An arginine-rich surface poses a particular chemical problem: its side chains are long, flexible and positively charged, and a binder must compete with water for them. Such a site was the subject here, on a YkgJ family cysteine cluster protein from a Euryarchaeota archaeon.

Target sequence: MRNRWWSAGLRFECQPDCGACCSSNGGIVYLNADEVKRIAKHEGLDAKRWVKERASRSRNGRIVLGHRADGACIYLEEDSKCSIHEFKPTQCKAFPWWRENLRTPGSWAKVKRECPGIDDPDAPLIDPNTIRGWMSRDDQVSRGIKRI

Starting sequence of the 93-residue minibinder: GMYVQLVDQNGNPQPESPDEYQLDEEERREARRYYKKVRKDKEFREAFKEAVKTGQEQNADVTDDDGKKYDVDVVPIKRPDGELLIRLFIMPD

In silico complex, binder last:
Amino acid sequence: MRNRWWSAGLRFECQPDCGACCSSNGGIVYLNADEVKRIAKHEGLDAKRWVKERASRSRNGRIVLGHRADGACIYLEEDSKCSIHEFKPTQCKAFPWWRENLRTPGSWAKVKRECPGIDDPDAPLIDPNTIRGWMSRDDQVSRGIKRI
Amino acid sequence: GMYVQLVDQNGNPQPESPDEYQLDEEERREARRYYKKVRKDKEFREAFKEAVKTGQEQNADVTDDDGKKYDVDVVPIKRPDGELLIRLFIMPD
């Protein structure tokens, strides 16, 4: 805890109309069973059908959000909004506060290159307890599942 | 990379919940192999004891017997039934 390089907090604010994390190569979004069930229910599908028709698979066979041929999330709308906003996966809600992003200042710098909201001098300073809370939430889902 | 090992309060490996993680045998074997390298380190042992004692996440900078370095996060997990487990995130330098 006291040894973390971000112990004084980090500035972050998601920028309006930014869809960078949802567009091509914006990342693989893992899902747990509850998330699959909630999104499927929202779309009027049972979970197994949703996995077959909407999801994709990572290289190691994990269920991930579906993506288009250009790599963008299937739920990314033309106005850069998420069509399942109320049911966003925990991984998406927790961004950028993933453990791998926060490992070192170098890891953070890599994410900053793709996210204009990171280290924005006008962004609020996010306290380390809030950051840790999101890391904990993401930890619970970040490995995903292979089968529903 | 990052390797994830769930253990009990005594450091004994535990299975992940199939509803949360569905690790295959190779993933479990890899995590167990790195855990064996890391668990001997004095800083890791102190961080592990502190995490169990306080319920708060700890971090350890680990060097294994071969001189390889790791960053290890030691994360207490309290299950709904009150059971305390520790999730280890093992990150080779």

All structures and outcomes here were computed, and no affinity was measured. Each trial mutated the baseline, meaning the best binder so far, and was compared with it.

## Trial 1

p.Asp73Lys/p.Asp93Glu was expected to hurt, and no reliable pose emerged. Binder Asp73, on the third strand, had formed salt bridges with target Arg4 and Arg99, and terminal Asp93 with target Arg103. Glutamate preserved its position's charge while lysine reversed it, making repulsion at 73 the likelier cause.

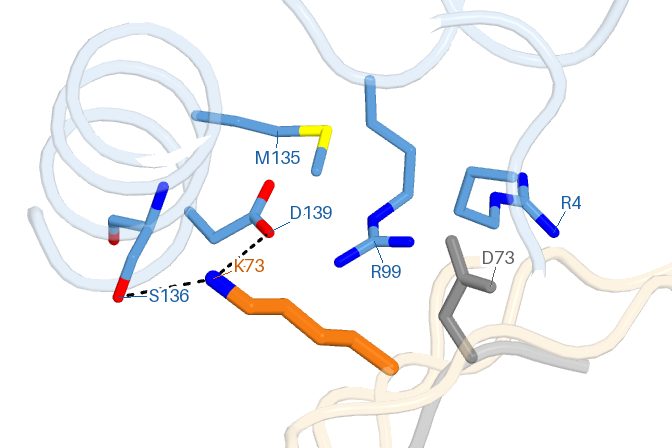
p.Asp73Lys near target Arg4 and Arg99, with the old side chain gray, the new one orange and target residues blue. Throughout, dashed lines are the polar contacts of just the one model drawn; some don't hold up in repeat predictions, and the text doesn't count them.

## Trial 2

p.Tyr3Pro/p.Phe89Glu was also expected to hurt. Binder Tyr3 had only brushed target Arg143, whereas Phe89, on the fourth strand, had rested against target Arg99 and Asp139. The variant could not be placed confidently. Proline may have disrupted the first strand, or glutamate may have been repelled by Asp139.

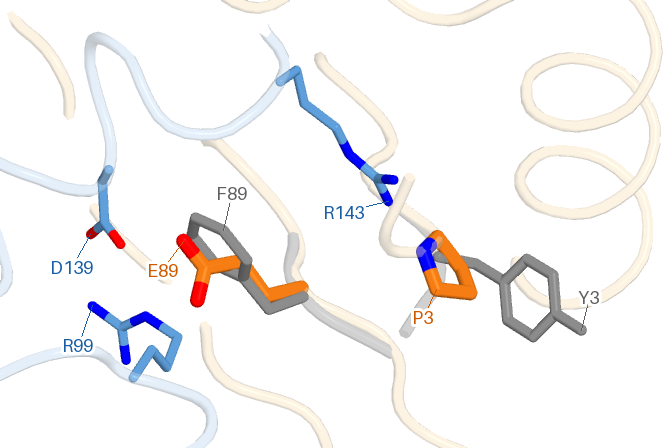
p.Tyr3Pro/p.Phe89Glu overlaid on the earlier pose, with target Arg99, Asp139 and Arg143.

## Trial 3

p.Tyr21Glu/p.Leu23Trp/p.Gln58Met/p.Asn59Glu was expected to make little difference, so the baseline stayed. In the binder's loop, replacing Tyr21 removed a hydrogen bond to the backbone of target Asp139 and packing against Arg143, which Trp23 now covered. Binder Glu59 gained a salt bridge to target Arg4, but Gln22 lost some contacts. Gains and losses perhaps cancelled.

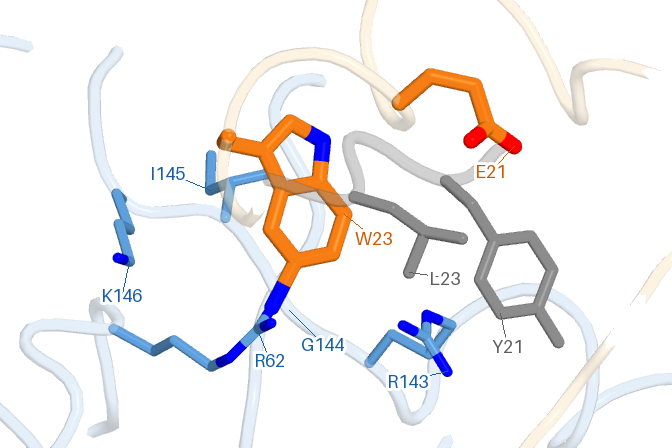
p.Tyr21Glu/p.Leu23Trp near target Arg62 and Arg143, with the old binder overlaid on the new pose.

## Trial 4

p.Glu20Asp/p.Arg39Lys/p.Lys68Asn/p.Met91Trp was expected to help, and all four mutations were carried forward. Binder Trp91 lay against target Arg99 and Arg103, although backbone hydrogen bonds from positions 91 and 92 to Arg103 disappeared. An indole offers arginine a broad, electron-rich face, a plausible but untested explanation. Binder position 20 remained peripheral, and 39 and 68 made no lasting contact.

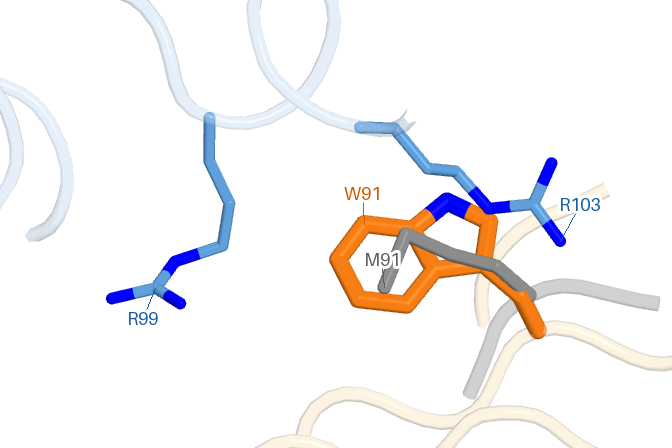
p.Met91Trp beside target Arg99 and Arg103.

## Trial 5

p.Asp19Asn/p.Asp20Gln/p.Gln58Trp/p.Phe89Asp was expected to hurt badly, leaving no credible pose. Binder Asp19 had leaned on target Ala33, while Asp20 and Gln58 made only glancing contacts. Removing the loop's negative charges could have mattered, as could exchanging the binder's Phe89 ring for a carboxylate beside target Asp139.

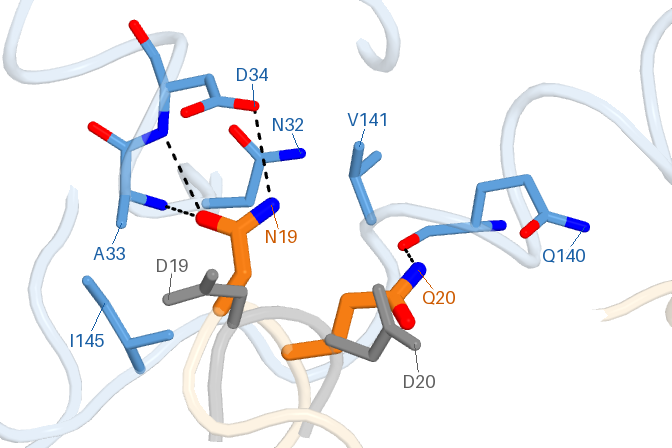
p.Asp19Asn/p.Asp20Gln near target Asn32, Ala33 and Gln140.

## Trial 6

p.Glu57Asp/p.Asn59Tyr/p.Phe89Trp/p.Trp91Gln was expected to hurt. The binder adopted a different pose, with Tyr59 against target Arg132, Trp89 against Gln140 and Gln91 against Arg99. Binder Asp57 lacked the salt bridges that Glu57 had made to target Arg4 and Arg99. Aspartate may have been too short, though the rearrangement obscured individual effects.

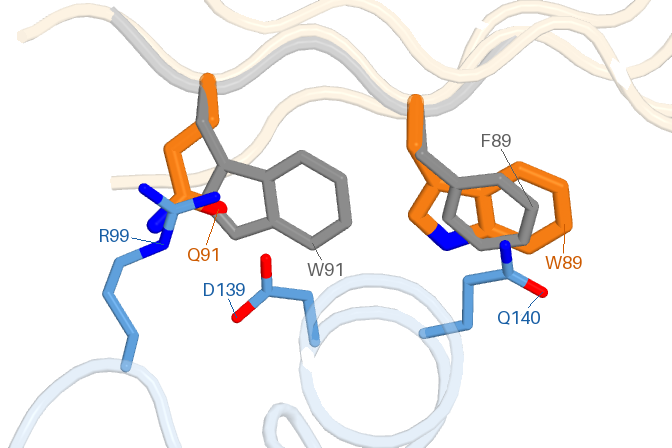
p.Phe89Trp/p.Trp91Gln near target Arg99, Asp139 and Gln140, with the old binder overlaid on the new pose.

## Trial 7

On its own, p.Asp24Arg was expected to hurt. The binder's loop aspartate had paired with target Lys146, whereas arginine merely grazed target Asn60 and Arg62. Nearby, binder Tyr21 lost its contacts with target Asp139 and Arg143, and Gln22 its packing on Ile145. Reversing the charge apparently unsettled the wider loop.

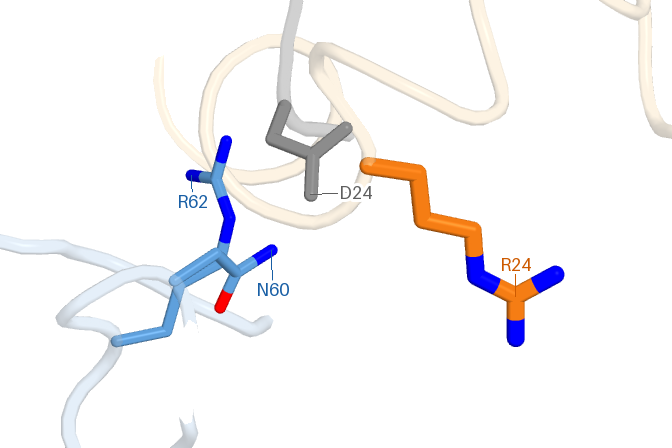
p.Asp24Arg near target Asn60 and Arg62, with the old binder overlaid on the new pose.

## Trial 8

p.Gln22Met/p.Leu23Tyr/p.Asn59Asp/p.Trp91Asp was expected to hurt, and the docking became uncertain. Binder Gln22 had hydrogen-bonded to the backbone of target Lys146 and Arg147, which methionine's side chain is poorly equipped to do. The binder also lost the Trp91 ring that had covered target Arg99 and Arg103. Either loss could have been responsible.

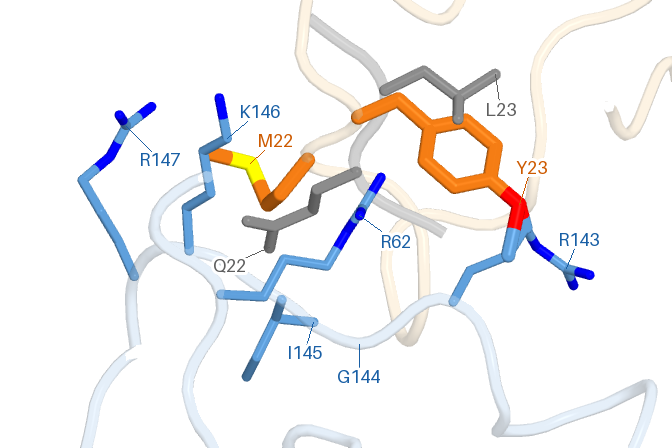
p.Gln22Met/p.Leu23Tyr beside target Arg62 and the Arg143 to Arg147 stretch.

## Trial 9

p.Gln9Lys/p.Asp93Gln was expected to help and became the baseline, despite giving up the terminal salt bridge to target Arg103. Binder position 9 had no consistent contact before or after. Elsewhere, binder Asp20 gained a hydrogen bond to target Asn32, Gln22 a backbone pairing with Gly144, and Glu27 a salt bridge to Lys146. The benefit seemed indirect and could not be assigned to either mutation.

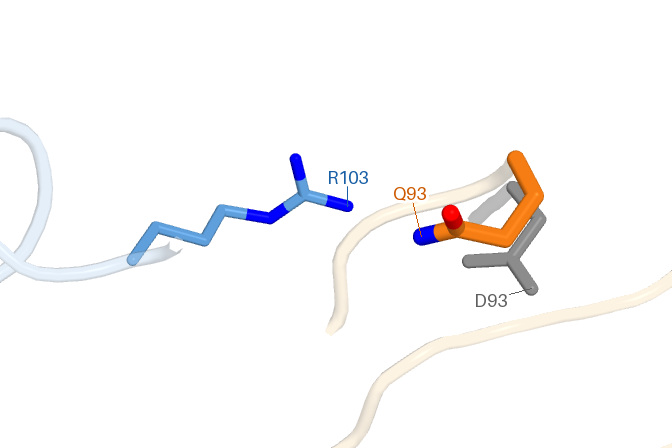
p.Asp93Gln beside target Arg103.

## Trial 10

For p.Asp73Arg/p.Val75Ile, the expectation was that it would hurt greatly. No dependable complex was modelled. Binder Val75 had only skimmed the target, and isoleucine was a modest change. As in trial 1, the stronger suspect was a positive charge where binder Asp73 had bridged target Arg4 and Arg99.

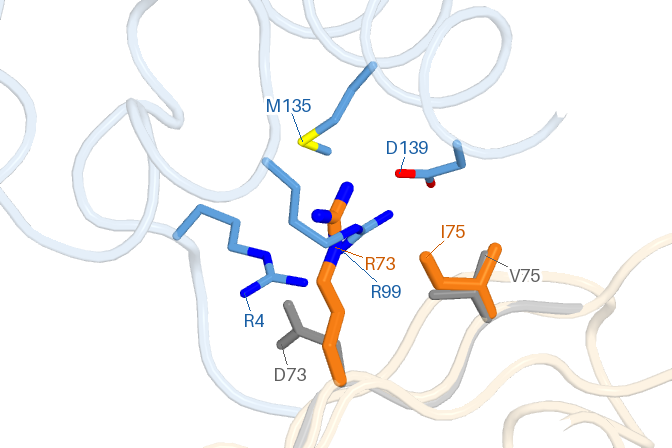
p.Asp73Arg/p.Val75Ile overlaid on the earlier pose, with target Arg4, Arg99 and Asp139.

## Trial 11

p.Asn59Asp/p.Arg87Thr was expected to hurt severely. Binder Asp59, on the second strand, gained salt bridges to target Arg2 and Arg4, while Thr87 lost arginine's faint contact with target Asp139 and Gln140. Meanwhile, binder Asp19 and Gln22 lost backbone pairings with target Ala33 and Gly144. The new ion pairs evidently did not compensate, though which mutation did the harm was unresolved.

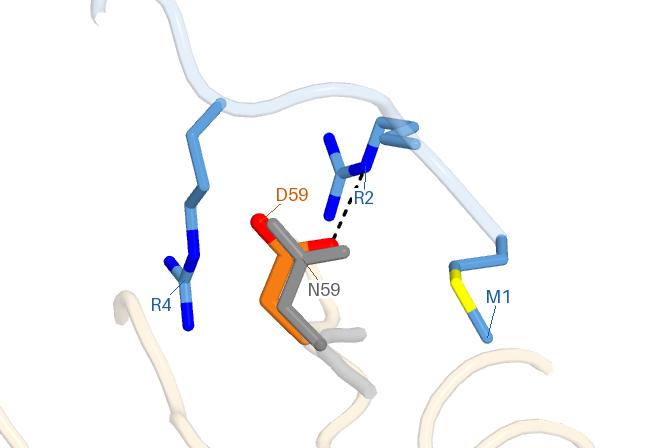
p.Asn59Asp beside target Met1, Arg2 and Arg4.

## Trial 12

p.Tyr21Phe/p.Gln22Phe/p.Arg87Lys/p.Phe89His was expected to hurt. The pose shifted, and binder Lys87 and His89 hydrogen-bonded to target Asp139. Binder Phe22 lay on target Arg143 but lacked glutamine's hydrogen bonds to Arg62, Gly144, Lys146 and Arg147. Binder Asp19 and Asp20 also released target Ala33 and Asn32. Losing this polar network probably outweighed the gains.

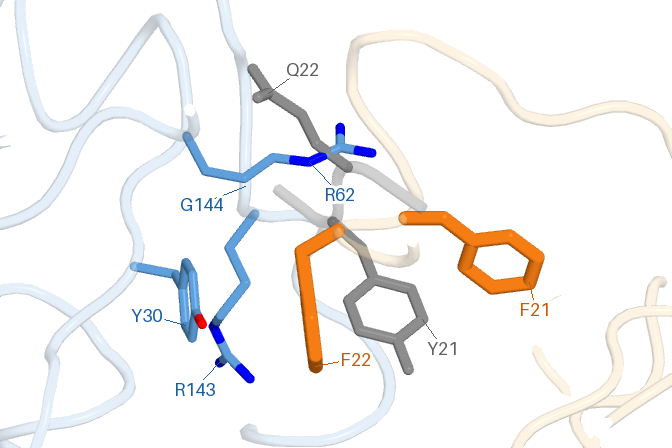
p.Tyr21Phe/p.Gln22Phe near target Arg62, Arg143 and Gly144, with the old binder overlaid on the new pose.

## Trial 13

p.Asp20Glu/p.Glu43Ala/p.Gln58Ile/p.Phe89Asp was expected to hurt considerably, with no convincing pose. Binder Asp20 had hydrogen-bonded to target Asn32, while Glu43 and Gln58 were marginal. Since the starting design had docked with Glu20, the more suggestive change was again an acid replacing binder Phe89 near target Asp139.

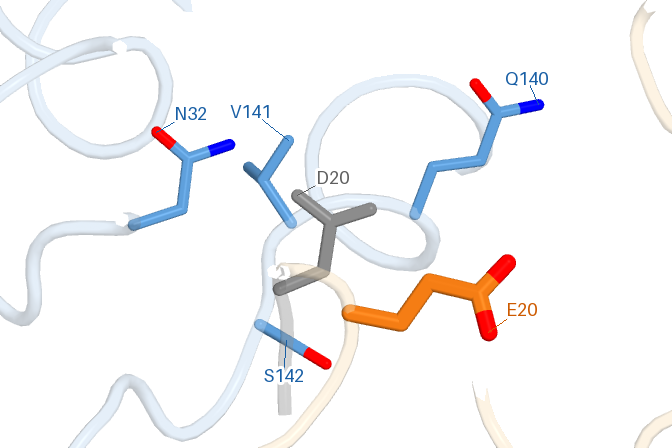
p.Asp20Glu overlaid on the earlier pose, with target Asn32, Gln140 and Val141.

## Trial 14

p.Glu57Lys alone was expected to hurt greatly. The binder's loop glutamate had formed salt bridges with target Arg4 and Arg99, and with lysine no trustworthy pose remained. The natural inference was that attraction had turned into repulsion within the arginine cluster.

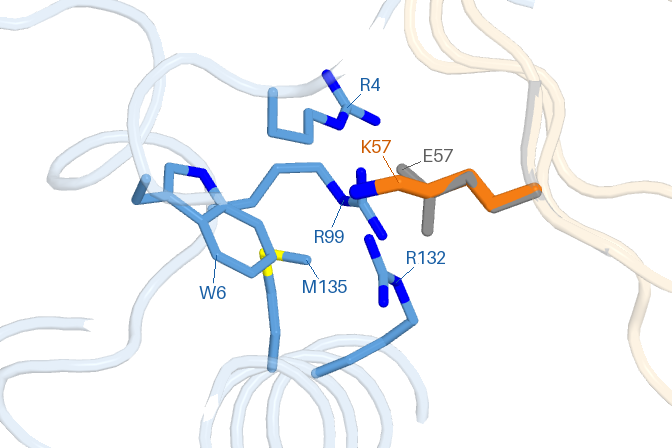
p.Glu57Lys overlaid on the earlier pose, with target Arg4, Arg99 and Arg132.

## Trial 15

p.Tyr34Phe was expected to help greatly and was kept. Neither side chain, on the binder's first helix, made sustained contact with the target. Yet binder Asp20 gained a backbone pairing with target Gly144, Glu57 a salt bridge to Arg132, and Gln58 packing against Met1. Removing the hydroxyl may have altered the binder's internal packing, but local contacts did not explain the gain.

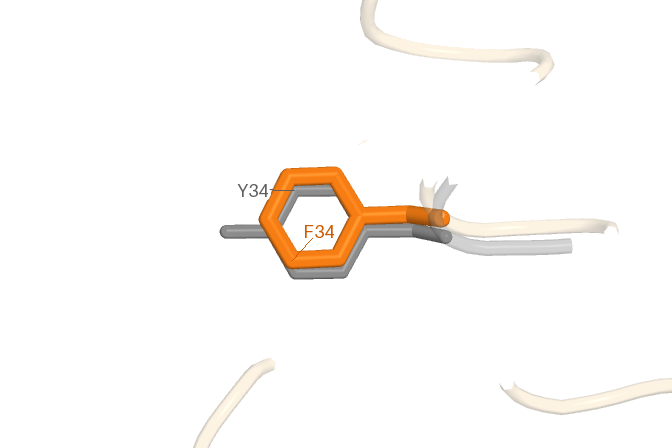
p.Tyr34Phe, with no target residue close enough to be drawn.

## Trial 16

p.Gln58Ser/p.Asp73Gly/p.Val75Ile/p.Phe89Leu was expected to hurt badly. Binder Gly73 could not replace the salt bridges to target Arg4 and Arg99, and Ser58 no longer reached Met1. In a shifted pose, binder Ile75 and Leu89 met target Gln140, while Asp20 and Gln22 separated from Gly144. Position 73 thus seemed to need an acid, beyond merely avoiding positive charge.

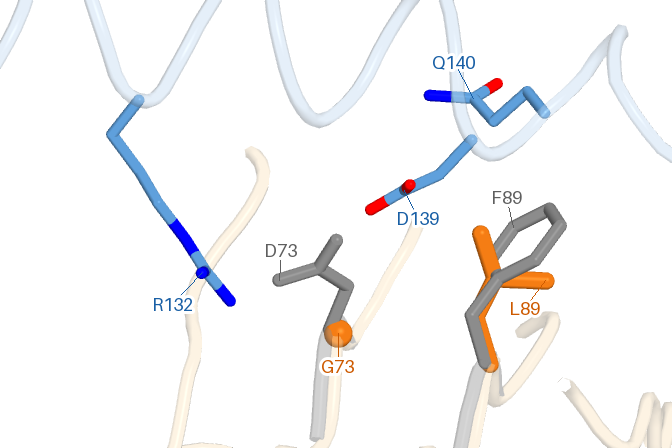
p.Asp73Gly/p.Phe89Leu near target Arg132, Asp139 and Gln140, with the old binder overlaid on the new pose.

## Trial 17

p.Met2Ile/p.Glu50Asn/p.Gln58Ser/p.Asn59Asp was expected to hurt substantially. Binder Asp59 exchanged a hydrogen bond to target Arg2 for a salt bridge, Ser58 scarcely reached target Met1, and positions 2 and 50 stayed peripheral. Binder Asp20 lost its pairing with target Gly144, and Glu27 its bridge to Lys146. As in trial 11, a local ion pair came with losses elsewhere.

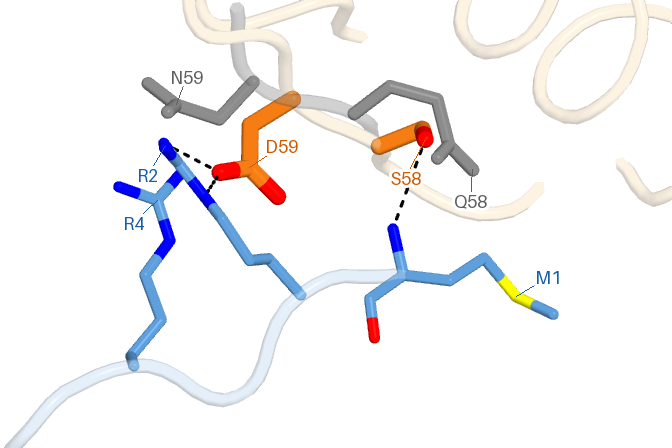
p.Gln58Ser/p.Asn59Asp beside target Met1, Arg2 and Arg4.

## The resulting design

The best design came from trial 15 and carried p.Gln9Lys/p.Glu20Asp/p.Tyr34Phe/p.Arg39Lys/p.Lys68Asn/p.Met91Trp/p.Asp93Gln. It ranked far above the start, with a confidently predicted interface.

Final sequence: GMYVQLVDKNGNPQPESPDDYQLDEEERREARRFYKKVKKDKEFREAFKEAVKTGQEQNADVTDDDGNKYDVDVVPIKRPDGELLIRLFIWPQ

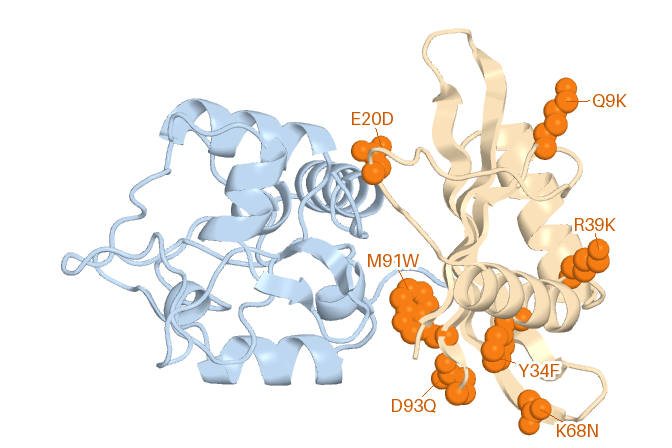
The final complex, with the target pale blue, the binder pale orange and side chains differing from the start as orange spheres.

## What this target wants

The predictions favored acids at binder positions 57 and 73, facing target Arg4 and Arg99, with Glu57 also reaching Arg132. Binder Asp24 paired with target Lys146, and Glu27 with Arg62 and Lys146. Binder Asp61 and Asp71 bridged to target Arg2 but were never varied.

The binder's loop from Asp19 to Gln22 supplied hydrogen bonds to target Asn32, Ala33, Arg62 and the backbone around Gly144 to Arg147, with polar Gln22 apparently central. Aromatic side chains were favored at binder 89 and 91, with phenylalanine against target Arg99 and Asp139 and tryptophan against Arg103, although neither position was tested alone. Away from the interface, binder position 34 clearly preferred phenylalanine to tyrosine.

The predictions argued against positive charge at binder 24, 57 or 73, and against hydrophobic replacements for Gln22. Nor did extra acid reliably help: every variant with an acid at 89 or aspartate at 59 fared worse, albeit alongside other mutations. The modelled preference was for precisely placed carboxylates, supported by aromatic packing and an intact hydrogen-bonding loop.